The binder covers a patch of cephalosporin hydroxylase from Parcubacteria group bacterium ADurb.Bin216 made up of a partly acidic helix, the neighbouring strand and the adjoining loops.

Target sequence: MFEDFKWYKYLKGHPTAWEGHILYIYNQIPIWKPKTIVELGVYYGHSLATMAESCLDHKLDTKLYGIDHFMGDEHSGKFGTEVEDVATECLSQYPNVTLIKKSFNRALEGWDKPIDLLHIDGRHFYEDIKEDFEGWSKFVPKGGHIILHDTQETGSGFGIKRYFEELQEQHHDWDFSERKNSFGLGIITKKT

Starting nanobody (VHH): QVQLVESGGGLVQPGGSLRLSCAASGIDFRIKSAGWYRQAPGKQRELVARSLSNGNIKYADSVKGRFTISRDNDKSTVYLQMNSLKPEDTAVYYCNIVAYNTRRGIIFFSWGQGTQVTVSS

The two are predicted to dock like this:
Amino acid sequence: MFEDFKWYKYLKGHPTAWEGHILYIYNQIPIWKPKTIVELGVYYGHSLATMAESCLDHKLDTKLYGIDHFMGDEHSGKFGTEVEDVATECLSQYPNVTLIKKSFNRALEGWDKPIDLLHIDGRHFYEDIKEDFEGWSKFVPKGGHIILHDTQETGSGFGIKRYFEELQEQHHDWDFSERKNSFGLGIITKKT
Amino acid sequence: QVQLVESGGGLVQPGGSLRLSCAASGIDFRIKSAGWYRQAPGKQRELVARSLSNGNIKYADSVKGRFTISRDNDKSTVYLQMNSLKPEDTAVYYCNIVAYNTRRGIIFFSWGQGTQVTVSS
Repeated sequence: MFEDFKWYKYLKGHPTAWEGHILYIYNQIPIWKPKTIVELGVYYGHSLATMAESCLDHKLDTKLYGIDHFMGDEHSGKFGTEVEDVATECLSQYPNVTLIKKSFNRALEGWDKPIDLLHIDGRHFYEDIKEDFEGWSKFVPKGGHIILHDTQETGSGFGIKRYFEELQEQHHDWDFSERKNSFGLGIITKKT
Repeated sequence: QVQLVESGGGLVQPGGSLRLSCAASGIDFRIKSAGWYRQAPGKQRELVARSLSNGNIKYADSVKGRFTISRDNDKSTVYLQMNSLKPEDTAVYYCNIVAYNTRRGIIFFSWGQGTQVTVSS
């Protein structure tokens, strides 16, 4: 199944915590038909490549932006150059992808476009996740979508589960669902 | 943005040699990595050779020992030396470059238009 993706031969030797969501997001893209996708946290590129490939296969004119400084953090460990090298070799296959090698806050300073699909998968501490969501979700219009990885992860100071629960309490006017496999994926549709 | 111009393709007899060139032009970029890919009619595009940003080089098994990738960063040019050519090497060859603008913090990808290589008696 994954062997049919163009990215497979570039990424097959690199495990991903996102594995259980790959086919889901591939099939969800042509339903949502986003014009702009932003991903906070690229890593090896499995999720971004999957979304980019789906856009091309379904003939969408979507522009995808992956934001990662490729230095790692406390939970993923400090990176050498391997992660960036693997991700850029893989993602070079997708003409619809731009990578922004900056921290999320520095990339936010220059951002001025609507975001139809925002994927937050970069920082793990509660205050960092809240900062990223509050800053970037402002660009997601009514009817846009936000996905949050690690909504089922509770170890090592992970704060996504707590924050996702708080968002549900605060925003009864948004649609929430969750995929519980592969460390959890929270799915938000902004109705207002 | 980076513009790529490929050259050096053509018709050659089995056992012959060709040297492909890919000249990159643009403003405020550095090449991080570069590679050559090929696509024969009815087949998927496949990796031929890639010069990675860490200095490592990858080759497809079918071309190891016969093809050599190199690059001249001063000229922003990537080369593929193809020796001992076989009819199976007939394809359109494409250059791919990963480029980085350090001032803007942006990584972009660029593909050439392709150059035909035909190995035939």

Numbering is sequential along each chain, with no antibody scheme. All structures and binding outcomes here are computed, and none has been measured.

At the start, the binder's K32, S53 and K58 meet the target helix at E84, D85 and E89, respectively. CDR3 makes backbone hydrogen bonds to target L99 and K101 and sets its own I107 and F109 between helix and strand. Each candidate modifies the running best, initially this starting design.

## Candidate 1: N54D, K58I

There is reason to expect that N54D with K58I, both in CDR2, weakens binding. N54 only grazes target T81 and D85, while K58 forms a salt bridge with target E89. The variant cannot be placed reliably, but losing a positive charge and adding a negative one plausibly suits this acidic helix poorly. Neither change is kept.

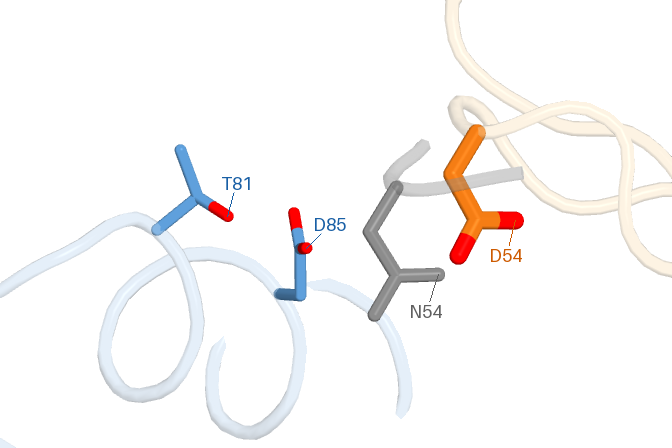
N54D near target T81 and D85, with the old side chain gray, the new one orange and target residues blue. Here and below, any dashes link polar atoms that lie close in one sampled model; the text goes by what most predictions agree on, which may be fewer bonds.

## Candidate 2: G105R, F109M

The predicted effect of G105R with F109M, both in CDR3, is detrimental to affinity. G105 bonds backbone to backbone with target K101, and F109 rests against target T88, L91, S92, V97 and L99. Flexible methionine may fill that site less well, but no dependable complex emerges and neither change is isolated. Both are dropped.

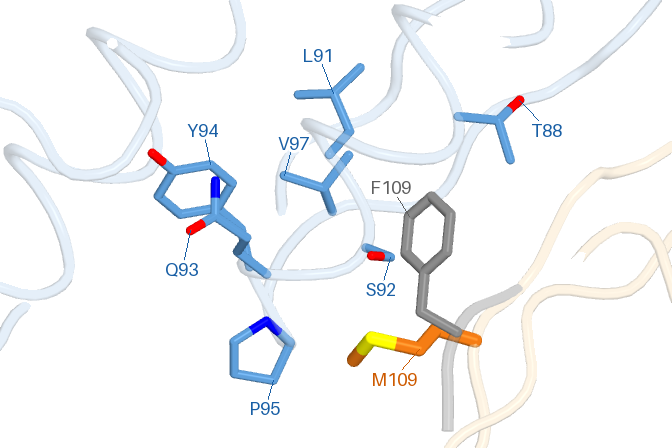
F109M among target T88, L91, S92 and V97.

## Candidate 3: F109H

With F109H alone, the complex is predicted to form less readily. Its geometry is uncertain, but histidine's smaller, more polar ring is probably a poor partner for target L91, V97 and L99. Phenylalanine stays.

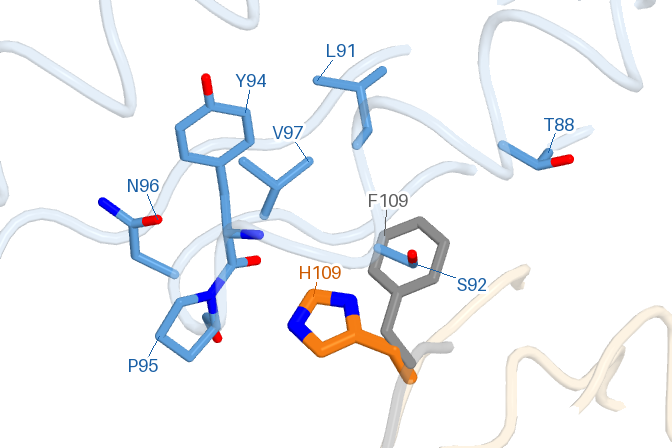
F109H beside target T88, L91, S92 and V97.

## Candidate 4: L52N, I106F

L52N in CDR2 with I106F in CDR3 is expected to weaken binding. L52 lies at the fringe of target E89, and I106 brushes target T98 and L99. These marginal contacts do not explain the loss, and the variant has no reliable placement. The running best stands.

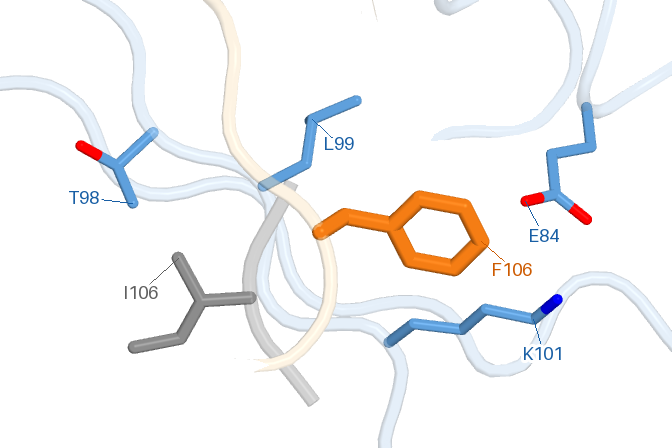
I106F, overlaid on the earlier design's pose, near target E84, T98, L99 and K101.

## Candidate 5: L52A, S53Y

The computed effect on affinity of L52A with S53Y is unfavorable. In CDR2, L52 makes little contact, whereas S53 hydrogen-bonds to target D85. Tyrosine may be too bulky to preserve that bond, though no trustworthy model of the pair shows this. Both are discarded.

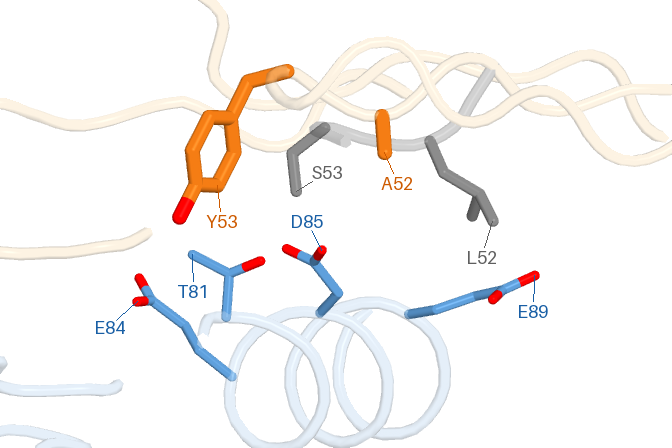
S53Y and L52A by target T81, E84, D85 and E89.

## Candidate 6: L52N, R104L

Upon L52N and R104L, the modelled complex forms more readily. N52 settles against target D85, where leucine only skimmed target E89. In CDR3, L104 keeps arginine's backbone hydrogen bond to target K102. In the framework, R45 gains a backbone bond to target K9, and Y37 loses its bond to target Q93.

A polar amide may suit the acidic helix, and removing arginine may ease repulsion near the target's lysines, but their shares cannot be separated. Both changes enter the running best.

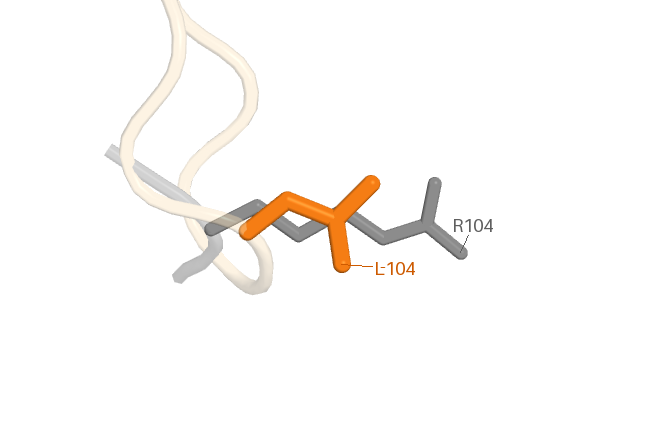
R104L, with no target residue close enough to draw.

## Candidate 7: N54S, L104V

Weaker binding is expected from N54S with L104V. S54 gains a hydrogen bond to target T81, which asparagine scarcely reached, and V104 retains the backbone bond to target K102. The contacts leave the decline unexplained, and neither change is kept.

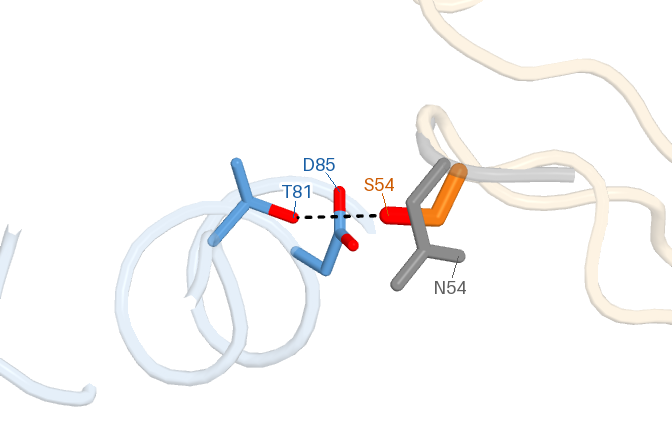
N54S near target T81 and D85.

## Candidate 8: G105E, F108T

The predicted effect of G105E with F108T, both in CDR3, is beneficial to affinity. E105 keeps glycine's backbone bond to target K101, leans on target K102 and forms a salt bridge with target R106. Binder I106 and I107 also gain contact with target I100 and E84, respectively.

Position 108 has no lasting target contact before or after. Charge pairing is therefore the likelier explanation, although G105E is not tested alone. Both changes carry forward.

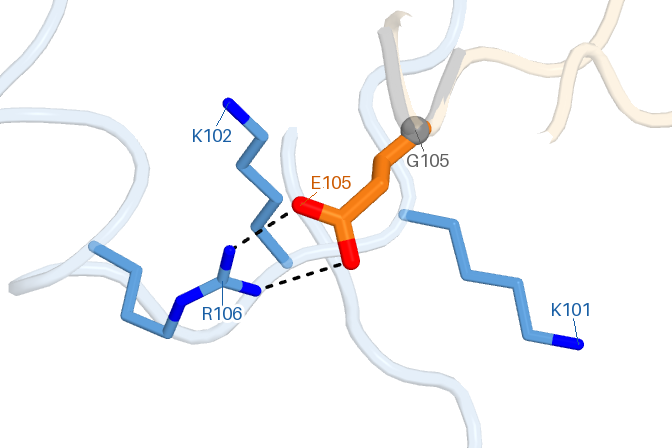
G105E with target K101, K102 and R106.

## Candidate 9: V98I

With V98I in CDR3, the complex is predicted to form about as readily. Valine touches target T88, and the longer isoleucine also reaches target S92. Binder S53 loses a backbone bond to target D85, perhaps offsetting that gain. Valine stays.

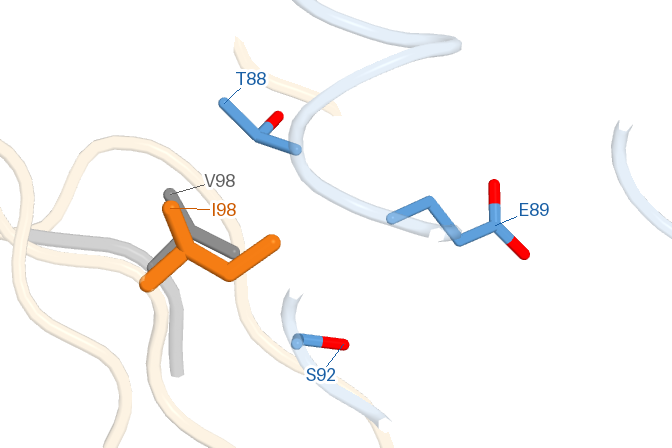
V98I beside target T88, E89 and S92.

## Candidate 10: R50K, F109S

There is reason to expect that R50K with F109S makes binding much weaker. In CDR2, K50 keeps arginine's contact with target E89 and adds a salt bridge, while binder K58 loses its own bridge there. Binder S53 loses its backbone bond to target D85.

S109 hydrogen-bonds to the backbone of target S92 but gives up target T88, L91 and L99. Emptying this largely nonpolar site is probably the main cost. Both changes are dropped.

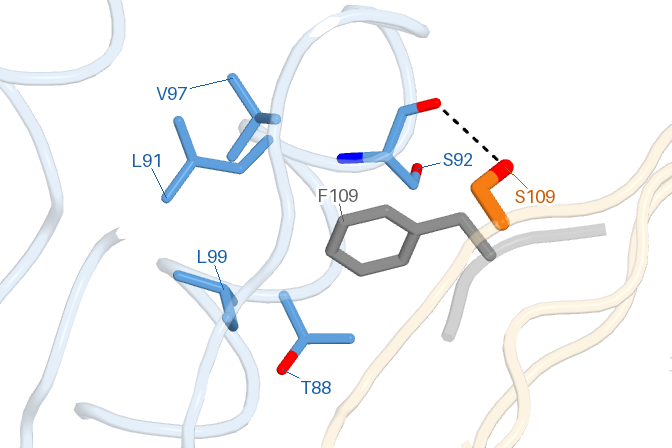
F109S among target T88, L91, S92, V97 and L99.

## Candidate 11: I107V

The expected effect of I107V on affinity is detrimental. Valine keeps the backbone bond and packing with target L99 but no longer reaches target E84, T88 or K101. This suggests that isoleucine's extra carbon helps span strand and helix. I107 is retained.

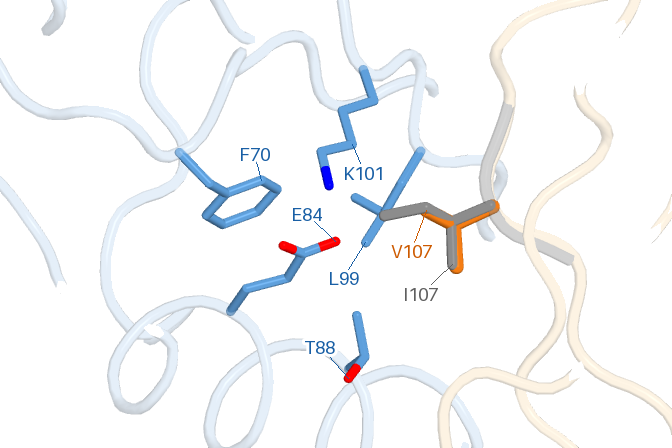
I107V near target F70, E84, T88, L99 and K101.

## Candidate 12: T102E

Upon T102E in CDR3, the complex is computed to form more readily. Neither side chain touches the target consistently, so any benefit is presumably indirect, perhaps through loop shape or long-range attraction.

Binder Y37 and N96 gain hydrogen bonds to target Q93 and the target S92 backbone, respectively, and F109 regains target V97. Binder S53 loses a backbone bond to target D85, and binder V98 and Y100 lose packing. E102 joins the running best.

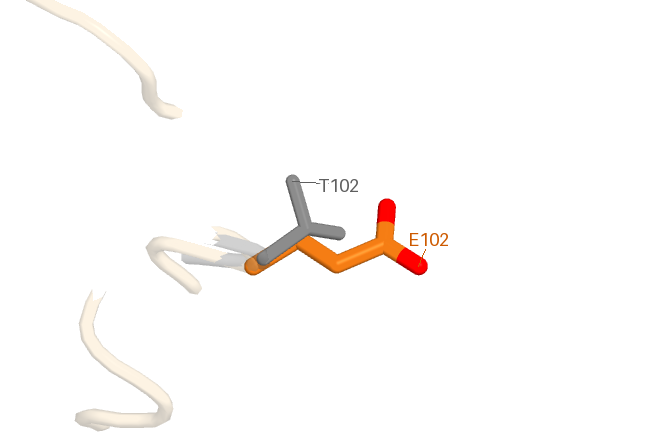
T102E, with no target residue near enough to show.

## Candidate 13: K32Y, I107L

K32Y in CDR1 with I107L is expected to weaken binding. Y32 trades lysine's salt bridge with target E84 for hydrogen bonds to target E84 and K101. L107 still holds target L99, but both it and binder F109 lose target T88. Either the lost charge or the altered branching could be responsible, and neither change is kept.

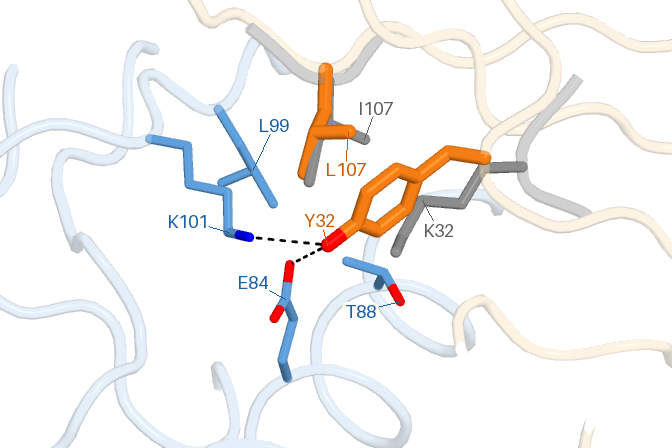
I107L and K32Y with target E84, T88, L99 and K101.

## Candidate 14: N52F, F109L

The predicted effect on affinity of N52F with F109L is strongly detrimental. In the running best, N52 only brushes target E89, while F109 fills the site between helix and strand. The variant cannot be placed with confidence, so a cost from losing the ring at 109 or adding bulk at 52 remains an inference. Both are discarded.

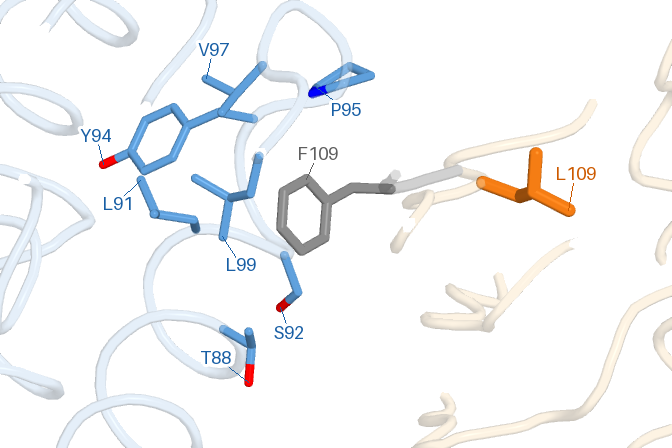
F109L, overlaid on the earlier design's pose, among target T88, L91, S92, V97 and L99.

## Candidate 15: R50I, L104V

With R50I and L104V, the modelled complex forms far less readily. R50 lightly touches target E89 and S92, whereas I50 presses on E89. Position 104 stays marginal to target K102. Binder Y100 gains target K101, and binder I106 loses target T98.

Replacing a positive charge with a nonpolar group beside an acid may be costly, though the contacts hardly explain so large a drop. The running best is unchanged.

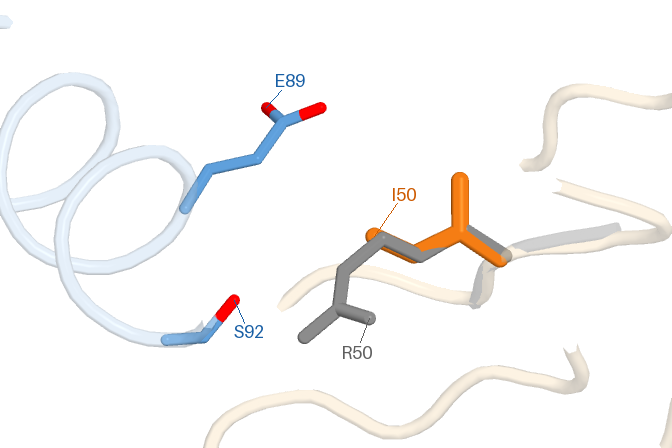
R50I beside target E89 and S92.

## The resulting design

The overall best is candidate 12, carrying L52N, T102E, R104L, G105E and F108T. It is predicted to bind far better than the start, with moderate confidence in the modelled interface.

Final sequence: QVQLVESGGGLVQPGGSLRLSCAASGIDFRIKSAGWYRQAPGKQRELVARSNSNGNIKYADSVKGRFTISRDNDKSTVYLQMNSLKPEDTAVYYCNIVAYNERLEIITFSWGQGTQVTVSS

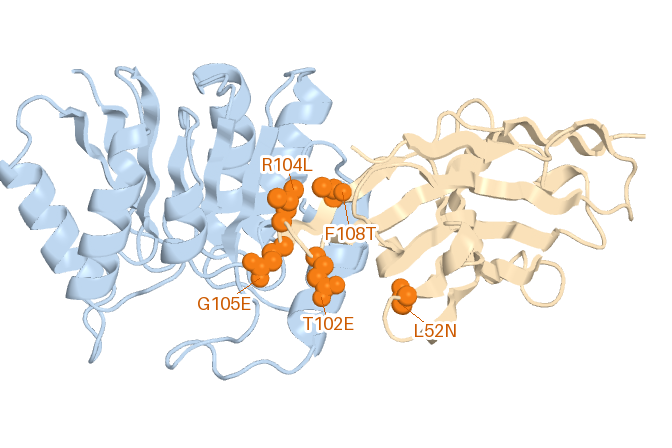
The whole final complex, with the target pale blue, the binder pale orange and side chains that differ from the start as orange spheres.

## What this target wants

The predictions favor a CDR3 that bonds to the backbone of target L99 and K101 and fills the space between helix and strand with phenylalanine at 109 and isoleucine at 107. Single changes support both choices.

Around this core they favor polar complementarity, with binder K32 against target E84, S53 against target D85, and E105 against target R106. Binder Y37, N96 and W111 hold the helix end around target S92 and Q93.

They disfavor smaller or more polar residues at binder 109 and shortening at 107. Less certainly, because these changes come in pairs, they also disfavor leucine at 107, valine at 104, aromatic bulk at 52, 53 or 106, and loss of the positive charges at 32, 50 and 58 that face the acidic helix.